The target is a 2Fe-2S iron-sulfur cluster binding domain-containing protein from Cyanophyceae.

Target sequence: MKTYQIELLNRSQQVITVAEDQFILDGAEAVGLRLPVGCRYGACVTCAARLIVGEVAQPQAVALKPAQVALGYVLLCVAYPRADCQFEVGLESQKDLYVNPFKGSAGHLSSRIGASDGDSK

Starting antibody Fv, with heavy (HC) and light (LC) chains each numbered sequentially: VH: DVQLVESGGGLVQPGGSRKLSCAASGFTFSDYIMHWVRQAPEMGLEWVAYIMQDGYGKYYGDTVKGRFTISRDNPKNTLFLQMTSLRSEDTAMYYCARLNVLEDDIIPALDYWGQGTSVTVSS VL: NIMLTQSPSSLAVSAGERVTMSCKSTQSLLASNYGKHFLAWYQQKPGQSPKLLIYWGSTRYSGVPDRFTGSGSGTDFTLTINSVQPEDLAVYYCHQGSQGTTFGGGTKLEIK

Predicted complex (target, then binder):
Amino acid sequence: MKTYQIELLNRSQQVITVAEDQFILDGAEAVGLRLPVGCRYGACVTCAARLIVGEVAQPQAVALKPAQVALGYVLLCVAYPRADCQFEVGLESQKDLYVNPFKGSAGHLSSRIGASDGDSK
Amino acid sequence: DVQLVESGGGLVQPGGSRKLSCAASGFTFSDYIMHWVRQAPEMGLEWVAYIMQDGYGKYYGDTVKGRFTISRDNPKNTLFLQMTSLRSEDTAMYYCARLNVLEDDIIPALDYWGQGTSVTVSS
Amino acid sequence: NIMLTQSPSSLAVSAGERVTMSCKSTQSLLASNYGKHFLAWYQQKPGQSPKLLIYWGSTRYSGVPDRFTGSGSGTDFTLTINSVQPEDLAVYYCHQGSQGTTFGGGTKLEIK
Repeated sequence: MKTYQIELLNRSQQVITVAEDQFILDGAEAVGLRLPVGCRYGACVTCAARLIVGEVAQPQAVALKPAQVALGYVLLCVAYPRADCQFEVGLESQKDLYVNPFKGSAGHLSSRIGASDGDSK
Repeated sequence: DVQLVESGGGLVQPGGSRKLSCAASGFTFSDYIMHWVRQAPEMGLEWVAYIMQDGYGKYYGDTVKGRFTISRDNPKNTLFLQMTSLRSEDTAMYYCARLNVLEDDIIPALDYWGQGTSVTVSS
Repeated sequence: NIMLTQSPSSLAVSAGERVTMSCKSTQSLLASNYGKHFLAWYQQKPGQSPKLLIYWGSTRYSGVPDRFTGSGSGTDFTLTINSVQPEDLAVYYCHQGSQGTTFGGGTKLEIK
């Protein structure tokens, strides 16, 4: 059984060993780590983490859109390792999960046209 | 048409073992997450276990963890529940059911259930 | 640990009446990526296995009569039967798939 080293960069760089036929989340839980978990079958993004280095297989990750996968998101609850990996995990890793399509300009609420909010004072 | 047929129930003594089967037809079995759910007499529904499409991810309710093993044979369209160390509180009707998480038709619920097979644990 | 509490535990109504029953969870069932809730409703008639009625909190499963309506959000959910028929005699269960899987205790519906 082939195994891989999975490093959790934002959990004191803890390294866990996960088998190729084991979900990464299950491997983390087996050593007492408490990471976000929801449905456990790929239909929610609660278990999402950010892959920094490595490779996974996650064919059951039906809740992830292609753009989210391209940003490095992995559903740990249904992801098998395919190489040694480095992850940012936890809710703090999910800040870009819902990318605003208008990001890079003024905030949505502050762009109200014809706004009198500057005049109200 | 979708069918799920459970078998293998019956009378068993405490401490005994029993293997339940669920035969599936009318759909692509390997595309679906499969569940076992049980119902003790006069009681509500209790989730027992589920198994991922490829057979590797297996998850159990707290009351059966360590005693029951879920498995599947995708080429034979069959789901199994191996029960060991049986107790009187395991007496129930055992149902198999499927969960649909197909990418283009997600139904995150148990959309088809079998008729059940009865297990009675008694001296 | 998400628990589901159903109420009432039983009720009896006359055919044609409107019925509501409640399912409350200890945590939100929102699936943020879908904007829907991991809550389903099942009907179990006497001597039969359960059948799916509602999924995603409010979506009727194929073949379910439109008198069955699921509603609610977050932690509070309701199943409504607008004009109860004699064949609706059953126990109704809610079920969550947001964290693991759990069933509510059921609501028994009797027809006078």

All structures and binding outcomes here are computed predictions, not laboratory measurements.

LC S98 and G100, in CDR-L3, form backbone hydrogen bonds with target C39 and G38, respectively. In which direction do LC S98A and G100D together push predicted binding?

Result: Nowhere; it stays about level, and the starting design remains the baseline. LC A98 keeps its backbone bond, LC D100 only grazes target G38 and R40, and LC S32 gains a hydrogen bond to target Y98. The bond from LC G100 seems dispensable, or its loss is offset.

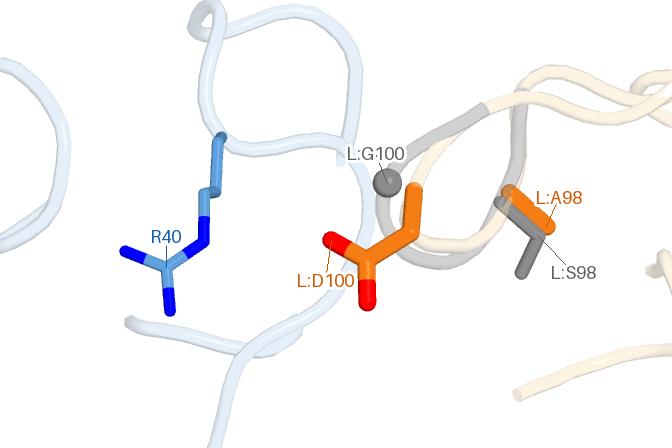
LC S98A and G100D near target R40, with old side chains gray, new ones orange and target residues blue. Dashes in these pictures mark polar contacts in a single prediction; the text counts only contacts that most of the models share.

HC Y59, in CDR-H2, hydrogen-bonds to target D26 and rests against D26 and R40. Gain, loss or no change from HC Y59W?

Result: A large predicted loss, so the baseline stands. The mutant has no reliably modelled pose. Tryptophan is bulkier and lacks tyrosine's hydroxyl, so it may suit the carboxylate of target D26 poorly.

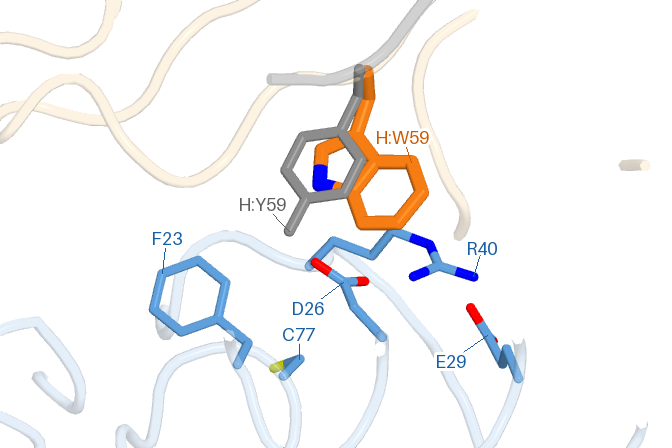
HC Y59W, overlaid on the baseline pose, with target F23, D26, E29, R40 and C77.

LC S98 meets target C39 through its backbone. Does the LC S98Y mutant still hold onto the target as well as before?

Result: Yes, about as well in the prediction, and the baseline is unchanged. The tyrosine keeps the backbone bond, leans on target G38 and hydrogen-bonds to target T46. LC F38 gains contact with target C39, but LC G100 loses its bond to target G38, so these changes may cancel.

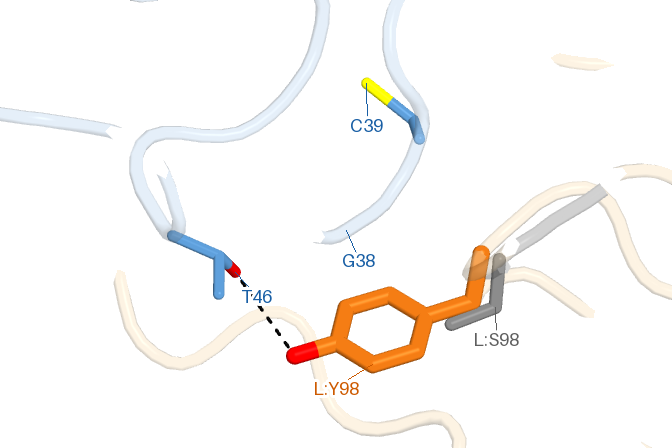
LC S98Y with target G38, C39 and T46.

HC I33, in CDR-H1, lies against target Y41. How does binding shift, if at all, with HC I33F?

Result: Predicted binding shifts sharply downward, and isoleucine stays. No trustworthy pose emerges to explain why, though a rigid phenyl ring may be too large for the space beside target Y41.

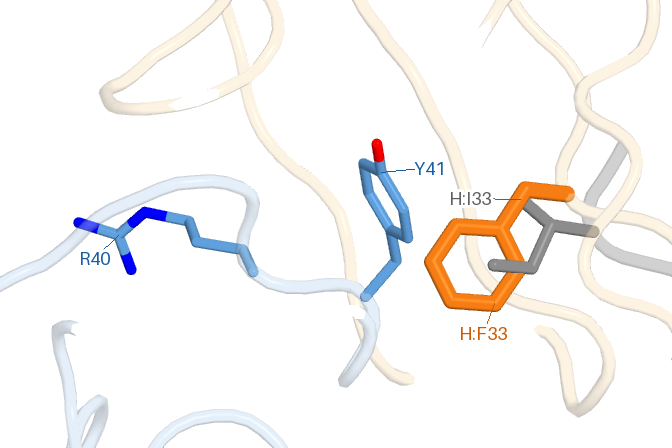
HC I33F with target R40 and Y41.

LC S98, with its backbone bond to target C39, can also grow by just a methyl group. Which way does LC S98T push predicted binding?

Result: Upward, and this mutant becomes the baseline. LC T98 only brushes target G38 and C39. The backbone bond to target G38 passes from LC G100 to LC Q99, and HC Y50 loses its bond to target C39. These contacts do not readily explain the gain; threonine's branching near the backbone may settle the loop in a way that alanine and tyrosine do not.

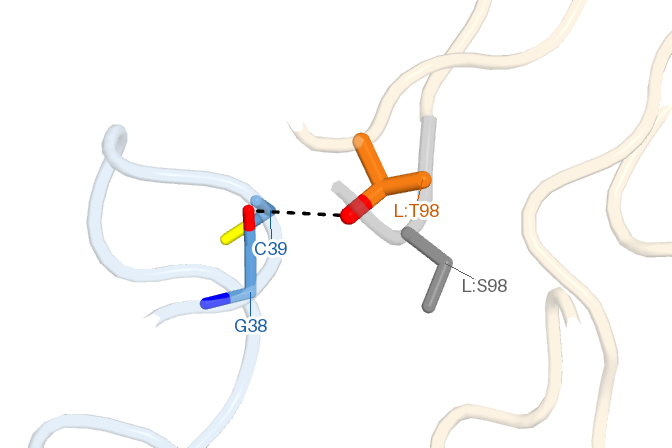
LC S98T with target G38 and C39.

HC Q53, in CDR-H2, scarcely reaches target Q60, while LC G97, in CDR-L3, hydrogen-bonds through its backbone to target Y41. Gain, loss or no change from HC Q53K with LC G97I?

Result: A predicted gain, and both mutations carry forward. HC K53 lies against target Q60 and bonds to it through its own backbone. LC I97 keeps the bond to target Y41 and adds packing there. Closer fit at either site could help, but their contributions cannot be separated.

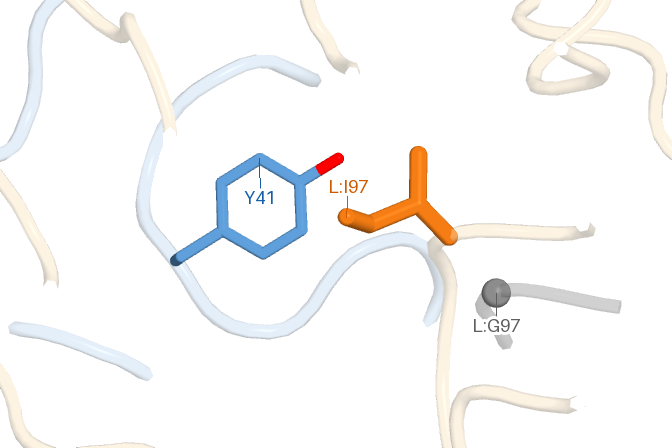
LC G97I beside target Y41.

In CDR-H2, HC M52 nestles against target F23, Y41 and Q60, while HC D54 hydrogen-bonds to target Q60 and Y80 and packs against the latter. With HC M52L and D54Q, does the binder hold on as well as before?

Result: No, it is predicted to hold on far less well, and neither mutation is kept. Its pose is too uncertain to interpret. Branched leucine may fit worse than flexible methionine, or the longer, neutral glutamine may miss aspartate's bonds.

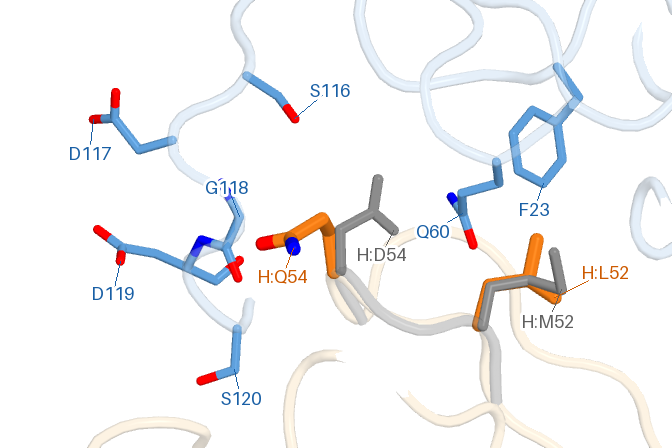
HC M52L and D54Q, overlaid on the baseline pose, with target F23, Q60 and S116 through S120.

LC I97 both packs against target Y41 and bonds to it through the backbone. How does predicted binding shift, if at all, with LC I97L?

Result: It hardly shifts, and the baseline keeps isoleucine. Leucine retains the hydrogen bond but loses the packing, which suggests that this side-chain contact contributes little.

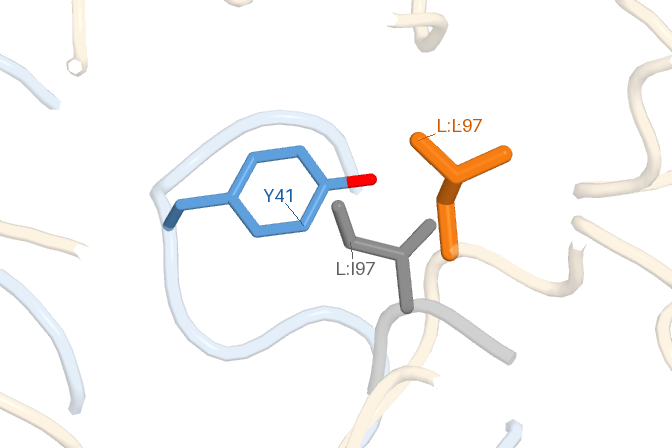
LC I97L beside target Y41.

LC Q99, in CDR-L3, touches target V37 and shares a backbone hydrogen bond with target G38. In which direction does LC Q99V push predicted binding?

Result: Downward, so glutamine stays. Valine makes the same contacts, leaving the drop unexplained by them. A longer, polar side chain may simply suit this site better.

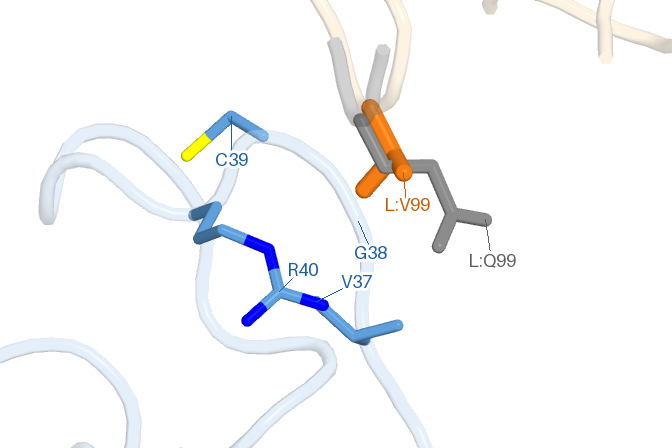
LC Q99V with target V37, G38, C39 and R40.

HC E103, in CDR-H3, skims target V62 and H108, and LC N33, in CDR-L1, rests on target V45. Gain, loss or no change from HC E103R with LC N33Q?

Result: A predicted gain, and both join the baseline. HC R103 packs against target V62 and hydrogen-bonds to the backbone of target L64. LC Q33 contacts target C44 and V45 and bonds to the latter's backbone, while HC Y59 loses its packing against target R40. The longer side chains plausibly reach the target backbone more easily, though neither earns the credit alone.

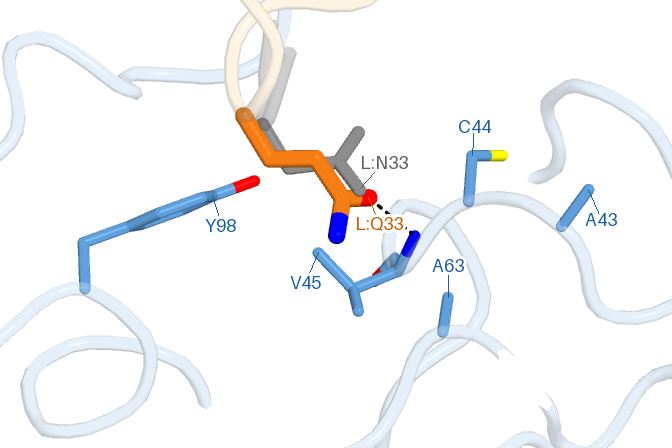
LC N33Q with target A43, C44, V45, A63 and Y98.

HC V101, in CDR-H3, sits against target Y41, whereas LC S32, in CDR-L1, now has no consistent target contact. Does a mutant with HC V101F and LC S32G hold on as well as the baseline?

Result: No, its predicted hold is much weaker, and the baseline stands. HC F101 contacts target A43 instead of Y41. HC H35 and Y50 now meet target Y41, and LC T98 bonds to target C39, but LC I97 loses its bond to Y41 and LC F38 its contact with C39. The larger ring probably disturbs the fit around target Y41, although glycine may also loosen CDR-L1.

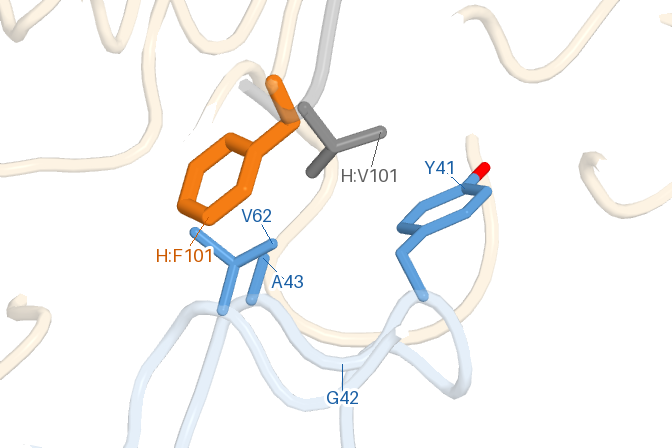
HC V101F with target Y41, G42, A43 and V62.

HC Y50, in CDR-H2, lightly touches target C39, R40 and Y41. LC Q99 packs against target V37 and now bonds to the backbones of target V37 and G38. How does binding shift, if at all, with HC Y50E and LC Q99N?

Result: It shifts far downward in the prediction, so both are dropped. HC E50 and LC T101 hydrogen-bond to target Y41, among other new contacts, but LC N99 merely rests on target G38. HC M52 and D54 lose packing against target Q60 and Y80, respectively, and LC Q33 loses its bond to target V45. Asparagine may be too short, or burying glutamate's charge may cost more than its bond repays.

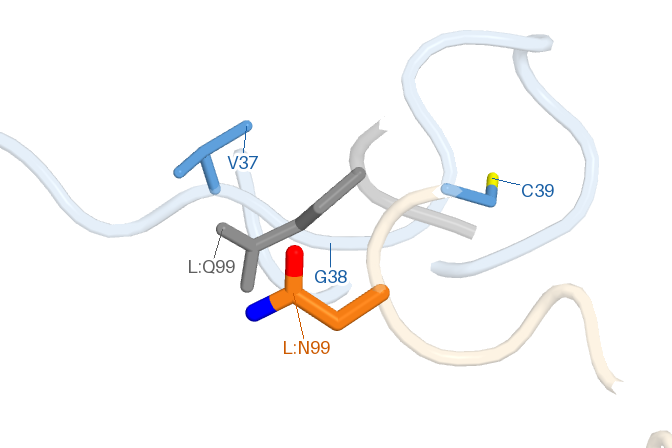
LC Q99N with target V37, G38 and C39.

HC D54 hydrogen-bonds to target Q60 and Y80 and also packs against that tyrosine. Which way does HC D54S push predicted binding?

Result: Steeply downward, so aspartate stays. Serine keeps only the bond to target Y80. Elsewhere, LC Q33 gains contact with target Y98, and LC Y34 loses packing against target A43. A small hydroxyl apparently cannot bridge target Q60 and Y80 as the carboxylate does.

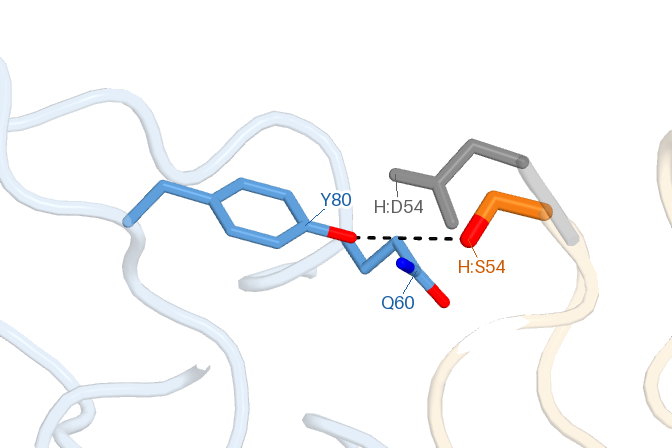
HC D54S with target Q60 and Y80.

LC Y61, in CDR-L2, makes no lasting contact with the target. Gain, loss or no change from LC Y61F?

Result: Essentially no predicted change, and the baseline stays. Phenylalanine also makes no stable contact, although HC Y59 gains packing against target D26 and R40. The removed hydroxyl is probably too distant to matter.

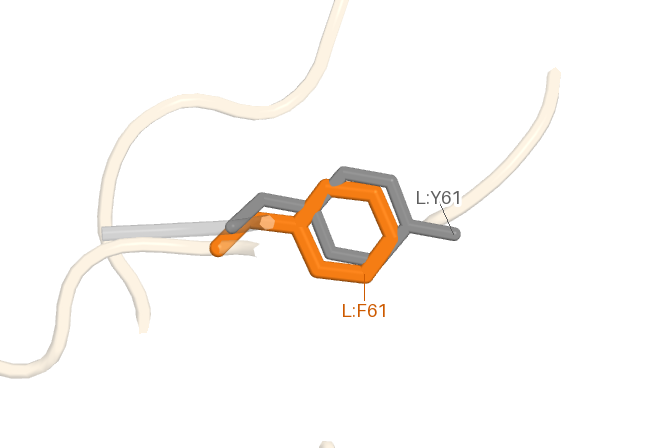
LC Y61F, with no target residue near enough to show.

The best design overall combines HC Q53K and E103R with LC N33Q, G97I and S98T. It has a confidently modelled interface and is predicted to bind far better than the start.

Final sequence: VH: DVQLVESGGGLVQPGGSRKLSCAASGFTFSDYIMHWVRQAPEMGLEWVAYIMKDGYGKYYGDTVKGRFTISRDNPKNTLFLQMTSLRSEDTAMYYCARLNVLRDDIIPALDYWGQGTSVTVSS VL: NIMLTQSPSSLAVSAGERVTMSCKSTQSLLASQYGKHFLAWYQQKPGQSPKLLIYWGSTRYSGVPDRFTGSGSGTDFTLTINSVQPEDLAVYYCHQITQGTTFGGGTKLEIK

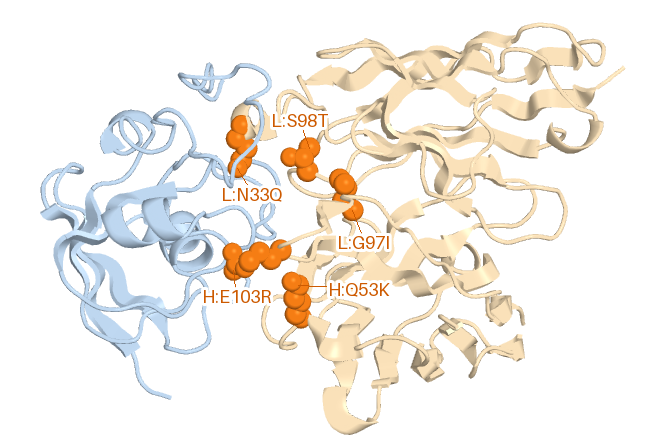
The final complex, with the target pale blue, the binder pale orange and the mutated side chains as orange spheres.

For this target, the predictions favor aliphatic side chains around target Y41: HC I33, M52, L99 and V101, with isoleucine or leucine at LC 97. They also favor well-matched polar partners, namely HC D54 for target Q60 and Y80, HC Y59 for target D26, and LC Q99 along target V37 and G38. Threonine is preferred at LC 98. Long polar side chains at HC K53, HC R103 and LC Q33 appear useful, though each is tested only alongside another mutation.

The predictions argue against phenylalanine at HC 33, tryptophan at HC 59, serine at HC 54 and valine at LC 99. Paired mutants also cast doubt on extra bulk at HC 101, glutamate at HC 50 and a shorter amide at LC 99. Overall, they favor keeping the fit around target Y41 intact while reaching for hydrogen bonds to the nearby target backbone.